Scientist: How does a nanobody grip a mostly helical surface where greasy side chains lie among acidic ones? It has to cover the hydrocarbon without stranding the charges, and that is the problem at this site on the probable GTP-binding protein EngB from Archaeoglobus fulgidus.

The target sequence is: MKVKEVIFAGRSNVGKSTLFSALFKFEVRKGKKPGTTIRPNSFQVGSVIFTDLPGFGYVSGYSRNFSERVKDFVVEYIETNARRIVASVEVIDASSFLEIAERWEKRGYIPVEIEMFEFLNDVTPRVFLAANKMDKVDDITNLNKIAEMLGMQPPWEKWRHVIYPVCAKKGEVSALKRDLKQYLLSLNLRDAAKAFR

The starting nanobody is: EVQLVESGGGLVQPGGSLTLSCAASGFIFGISKMAWYRQAPGKKRELVAAIYMFGFTEYMDSVKGRFTISRDNAKNSVYLQMNSLRAEDTAVYYCARISRMTGKVSSWGQGTLVTVSS

Folding the sequences together gives this model.
Amino acid sequence: MKVKEVIFAGRSNVGKSTLFSALFKFEVRKGKKPGTTIRPNSFQVGSVIFTDLPGFGYVSGYSRNFSERVKDFVVEYIETNARRIVASVEVIDASSFLEIAERWEKRGYIPVEIEMFEFLNDVTPRVFLAANKMDKVDDITNLNKIAEMLGMQPPWEKWRHVIYPVCAKKGEVSALKRDLKQYLLSLNLRDAAKAFR
Amino acid sequence: EVQLVESGGGLVQPGGSLTLSCAASGFIFGISKMAWYRQAPGKKRELVAAIYMFGFTEYMDSVKGRFTISRDNAKNSVYLQMNSLRAEDTAVYYCARISRMTGKVSSWGQGTLVTVSS
């Protein structure tokens, strides 16, 4: 049976590894500060690999060249493994994304979260967007602005098959967990369901 | 399935105008970088104009001031207004989606022929 893969992608410090731990029984390695070494964290359960890719974008204490090397690695990994990747989960920080995106838009730049979302939708067959840190979001209608920035016309609720409000640190991930598990079951990847908490 | 369907090509006299349209489906159009390319017989395919999600545009030097790329996100459409057409603009014009992450064209349309001749 061919191995399939689910990948997790996102900017550093969005809680991607915390979300991975909240979804799955397997522990994500904490000391994710390998200096100059860029590696994914992967666990295989039955015929499915679950991969926590390195976080891209600015990381305090690291050079700009390191950040670009991480992005290049993530892009190359996804392209190289595209045939086995059945789903991608992009993690964003819902509490800070709009401020960051507005700042970059004023400078004429496209935030990397938007570029990654476009890329994942282009090269992977199913994209889940985890809007993390919802405990720090005062107004859930901010998800309308987030959806619009990602090219999805409000109201965000029309996109509940794409946008998943979560709070990973509190384990509040039930809709994402349910739908990701159901998706894998629809692909006859039943052994992978055992990976979920 | 991604689809890019061009229309509006045809025969036009030098100095004339045409508007090309591209209807897009099968992807989230509003975040995509869209472009028009062209290919004349015996030549390589070349970028004519590109438009980003926030409306910034790029043009090849030979078409600046004559061609205008635009988009309508509500209709999932991108346009190329071509004015002051010249014989050297004769080509098959292709709608394209460009991946911002890789810089490569991720999807092509089938093309629409523009012929500029007396």

Colleague: Every structure and outcome here is computed, and none is measured. Numbering runs sequentially along each chain, not by an antibody scheme. Mutations are always in the binder, made on the best design so far.

Scientist: What comes of I to H at position 28, I to L at position 31 and K to R at position 33, all in CDR1?

Colleague: The mutant scores below the start. The original isoleucines share a hydrophobic patch around target F117, while binder K33 only grazes target E118. The mutant has no reliable pose, so its contacts are unknown.

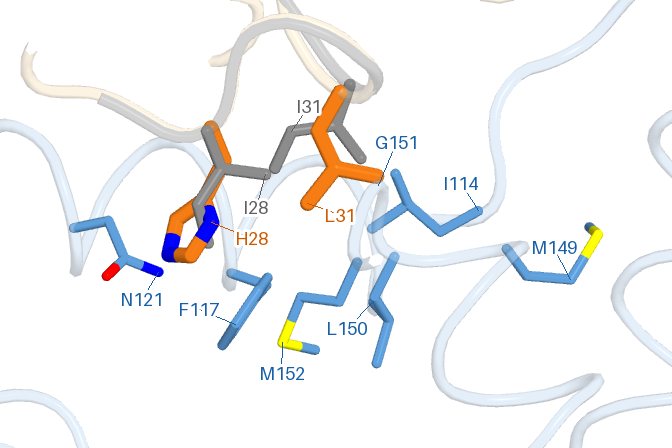
Binder L31 and H28 overlaid on the earlier pose near target F117 and L150, with old side chains gray, new ones orange and target residues blue. In every panel, a dashed line is a polar contact in that particular model; a bond that most other predictions lack is treated as absent in the text.

Scientist: And I to V at position 28, G to A at position 30 and F to Y at position 54?

Colleague: It is predicted to bind worse. Binder F54, in CDR2, rests against target E105, I110 and M149. An added hydroxyl there, or a shorter residue 28, might disturb packing, but the new placement is uncertain.

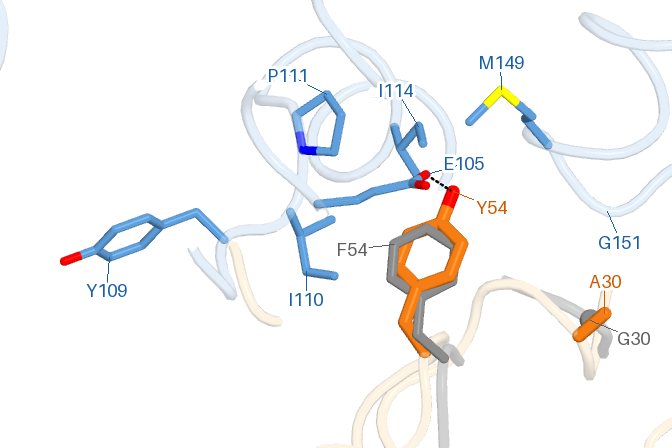
Binder Y54 and A30 with target E105, I110 and G151.

Scientist: What about I to H at position 28, S to R at position 32 and T to W at position 102?

Colleague: The calculation disfavors it, without settling on a pose. Binder S32 skims target E118 and binder T102 meets target F119, so the bulkier replacements may crowd that helix.

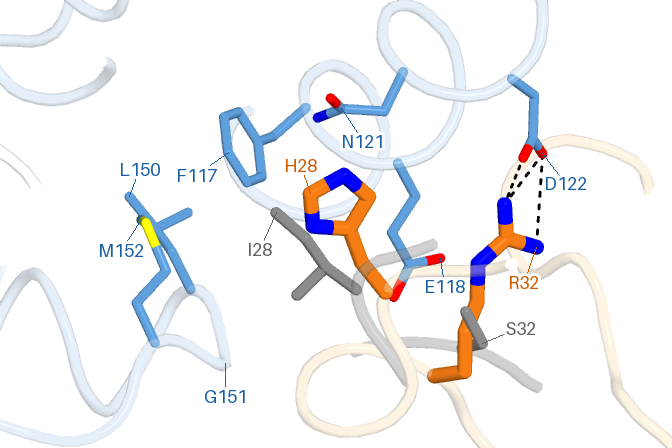
Binder H28 and R32 with target F117, E118 and D122.

Scientist: I to Y at position 28, I to H at position 31 and F to L at position 56?

Colleague: The modelled interface deteriorates. Binder F56 has no stable contact to lose, so suspicion falls on putting polar rings in place of the isoleucines, though no dependable structure confirms this.

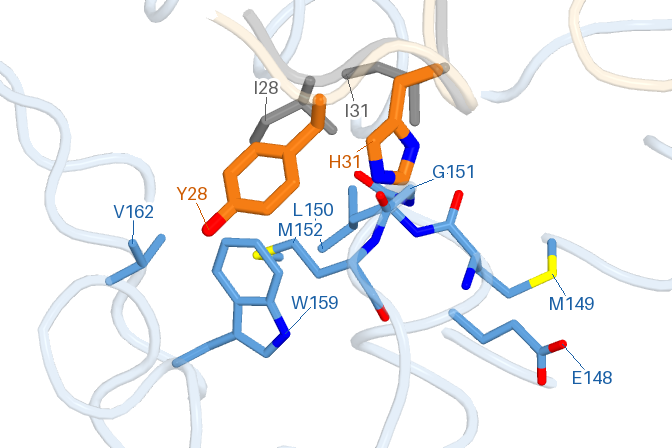
Binder H31 and Y28 overlaid on the earlier pose near target L150 and M152.

Scientist: How about F to S at position 56, M to K at position 101 and S to H at position 106?

Colleague: This ranks below the start, with its geometry unresolved. Binder M101, in CDR3, nestles among target K71, V75, E115, M116 and F119. Burying a charge there could be costly.

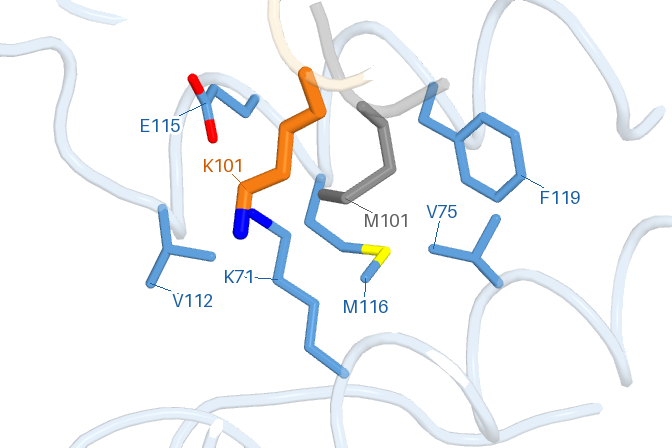
Binder K101 overlaid on the earlier pose near target V75, M116 and F119.

Scientist: S to T at position 32, F to Y at position 54 and S to F at position 99?

Colleague: The modelled interaction gets weaker. Both original serines hardly reach the target, and without a trustworthy new pose, the contacts don't explain the loss.

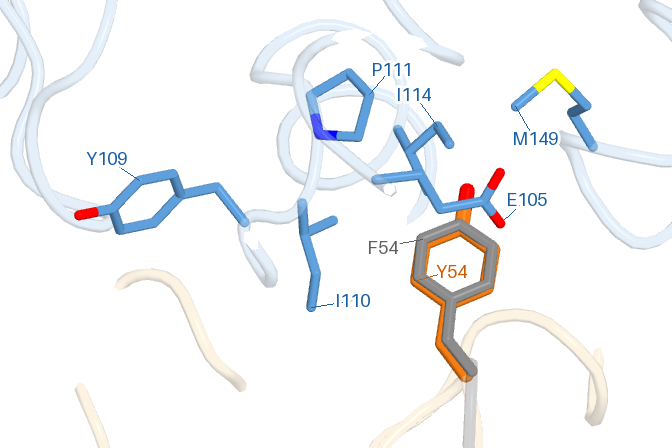
Binder Y54 with target E105, I110 and M149.

Scientist: Take G to L at position 30, F to G at position 56 and I to Q at position 98.

Colleague: Predicted binding is worse. Binder G30 and I98 only brush target G151 and E118, respectively. The mutant cannot be placed reliably, so the cause stays open.

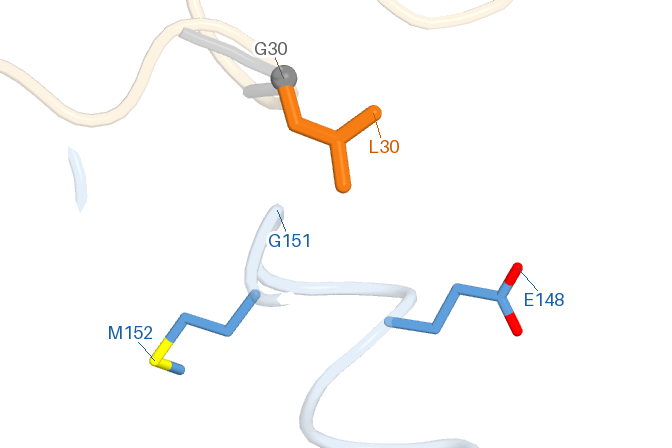
Binder L30 overlaid on the earlier pose near target E148, G151 and M152.

Scientist: What of I to F at position 28, I to P at position 31 and S to G at position 106?

Colleague: It is disfavored by the calculation. Binder I31 lies against target I114, F117, E118 and L150. Proline might bend CDR1 away from them, but the resulting arrangement is unclear.

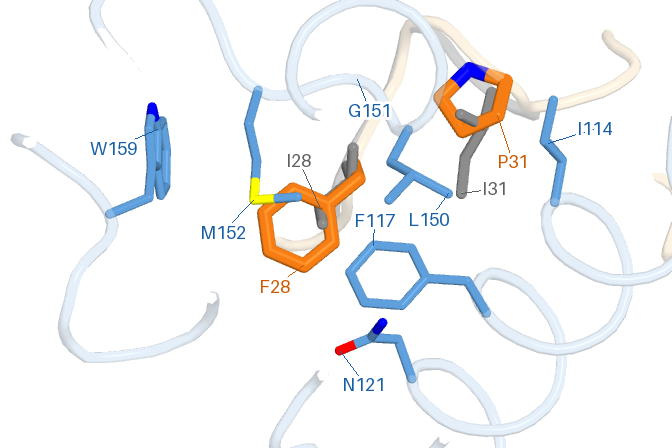
Binder F28 and P31 with target I114, F117 and L150.

Scientist: In CDR3, R to K at position 97, I to R at position 98 and S to A at position 106?

Colleague: That scores below the start, which remains the best design so far. Binder R97 forms a salt bridge with target D122. Lysine keeps the charge but perhaps not the reach; no firm pose settles this.

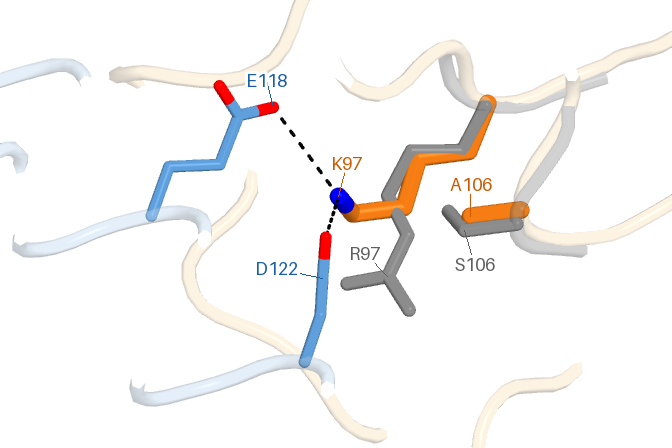
Binder K97 and A106 with target E118 and D122.

Scientist: And F to W at position 54, R to L at position 100 and S to A at position 106?

Colleague: The modelled interface improves greatly, and all three carry forward. Binder W54 still meets target E105 and I110, and now P111. Where arginine made only glancing contact, binder L100 presses against target I110, E115 and E118, its backbone hydrogen-bonding to E118. Binder A106 has no lasting contact, so packing at 54 and 100 probably explains the gain, though neither mutation is isolated.

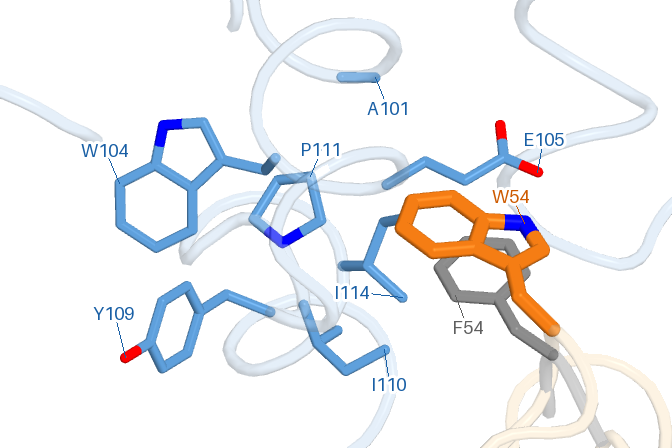
Binder W54 with target E105, I110 and P111.

Scientist: I to Q at position 28, W to G at position 54 and L to N at position 100?

Colleague: It is predicted to bind far worse. No clear pose emerges, but the mutations remove hydrophobic side chains covering target F117 and I110, a plausible cause.

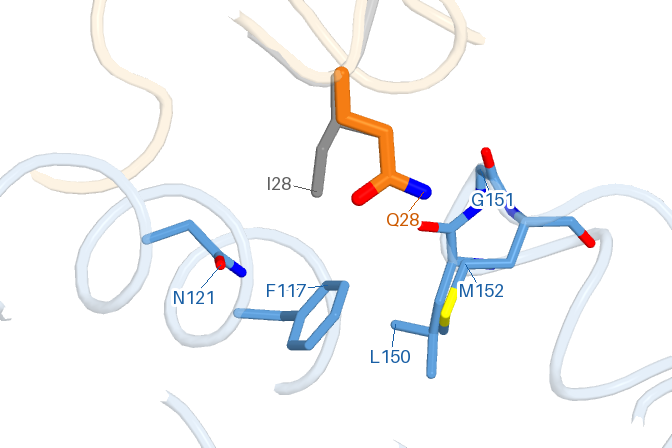
Binder Q28 overlaid on the earlier pose near target F117, N121 and G151.

Scientist: How about G to A at position 30, Y to N at position 52 and S to R at position 99?

Colleague: The modelled interaction gets stronger, making this the best design so far. Serine scarcely reached target E118, whereas binder R99 forms salt bridges with target E118 and D122 and leans on F119. Binder N52 keeps tyrosine's contact with target I110 and adds a hydrogen bond to the backbone of target G108. Binder W54 gains one to target Y109's backbone, while binder A30 just brushes target G151. These polar pairings may outweigh the losses, which include binder S32's hydrogen bond to target E118.

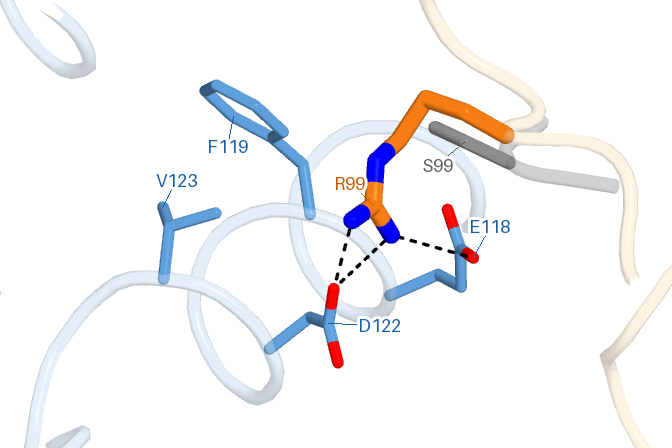
Binder R99 with target E118, F119 and D122.

Scientist: N to R at position 52, W to F at position 54 and L to P at position 100?

Colleague: This scores below the best design so far. Binder R52 gains a salt bridge with target E115, but the hydrogen bonds from these positions to target G108, Y109 and E118 vanish. That fits the chemistry: phenylalanine lacks tryptophan's ring NH, and proline lacks a backbone NH.

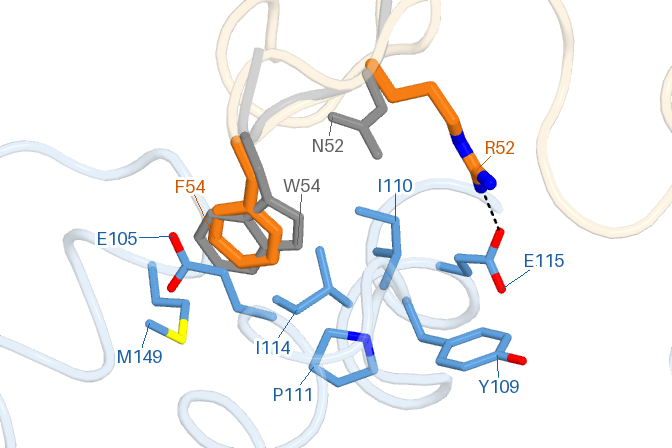
Binder F54 and R52 with target Y109, I110 and E115.

Scientist: What about W to R at position 54, F to T at position 56 and L to Y at position 100?

Colleague: The modelled interface deteriorates sharply. Of tryptophan's partners, binder R54 retains only target E105. Binder T56 loses phenylalanine's hold on target R107 and G108, and binder N52 lets go too. Binder Y100 keeps leucine's contacts, so the damage probably lies in CDR2.

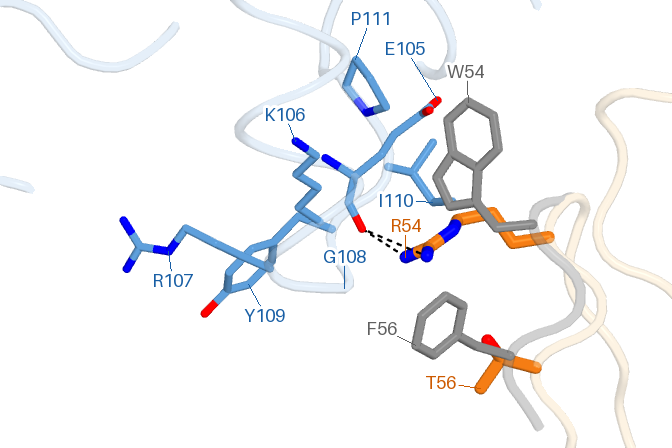
Binder R54 and T56 with target E105, R107, G108 and I110.

Scientist: N to R at position 52, L to P at position 100 and A to S at position 106?

Colleague: The calculation disfavors it. Binder R52 again pairs with target E115, and binder S106 grazes target D122. Even with tryptophan retained, the same hydrogen bonds disappear, suggesting that its bond depends on the surrounding residues.

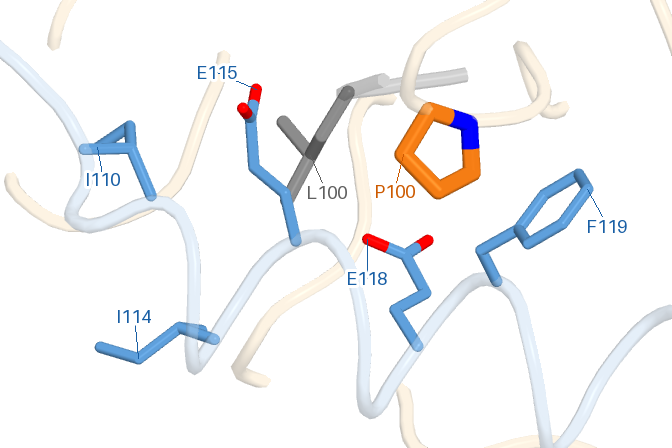
Binder P100 with target E115, E118 and F119.

Scientist: And I to L at position 31, N to L at position 52 and F to L at position 56?

Colleague: Predicted binding is much worse. Binder L52 cannot make asparagine's hydrogen bond, and binder L56 loses target R107. Binder L31 trades target I114 for F117 and G151, which binder I28 loses, perhaps through displacement. Hydrophobicity alone seems insufficient.

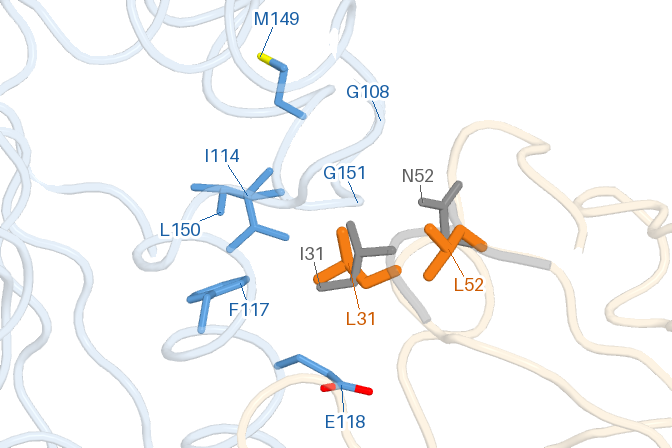
Binder L31 and L52 with target G108, I114 and F117.

Scientist: Which design comes out best overall?

Colleague: The one carrying A30, N52, W54, R99, L100 and A106, predicted to bind far better than the start: EVQLVESGGGLVQPGGSLTLSCAASGFIFAISKMAWYRQAPGKKRELVAAINMWGFTEYMDSVKGRFTISRDNAKNSVYLQMNSLRAEDTAVYYCARIRLMTGKVASWGQGTLVTVSS

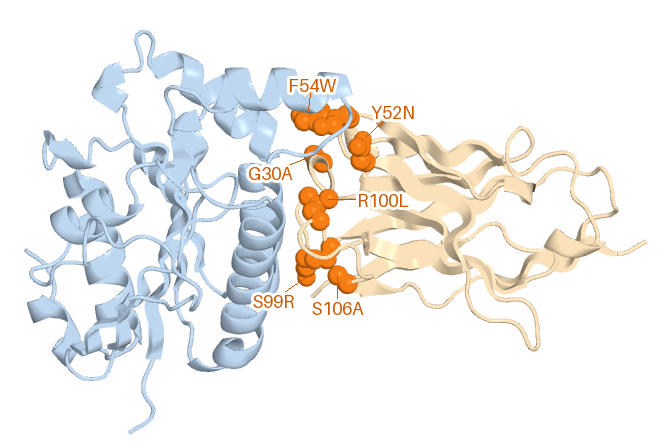
The final complex, target pale blue and binder pale orange, with side chains that differ from the start as orange spheres.

Scientist: So what does this target want from a binder?

Colleague: The predictions favor fitted hydrophobic packing with polar partners alongside. Binder I28 and I31 supply branched aliphatic chains to the patch around target I114, F117 and L150. Binder M53 and L100 cover target I110, and flexible binder M101 reaches target V75, M116 and F119. The target stretch from R107 to I110 suits aromatic binder W54 and F56, with binder N52 and W54 hydrogen-bonding to its backbone. Binder R97 and R99 answer the acidic target E118 and D122.

The calculations disfavor combinations that replace the CDR1 isoleucines, shrink or charge residue 54, or put proline at 100 or lysine at 101. Since the mutations come in groups, each single-position preference remains an inference.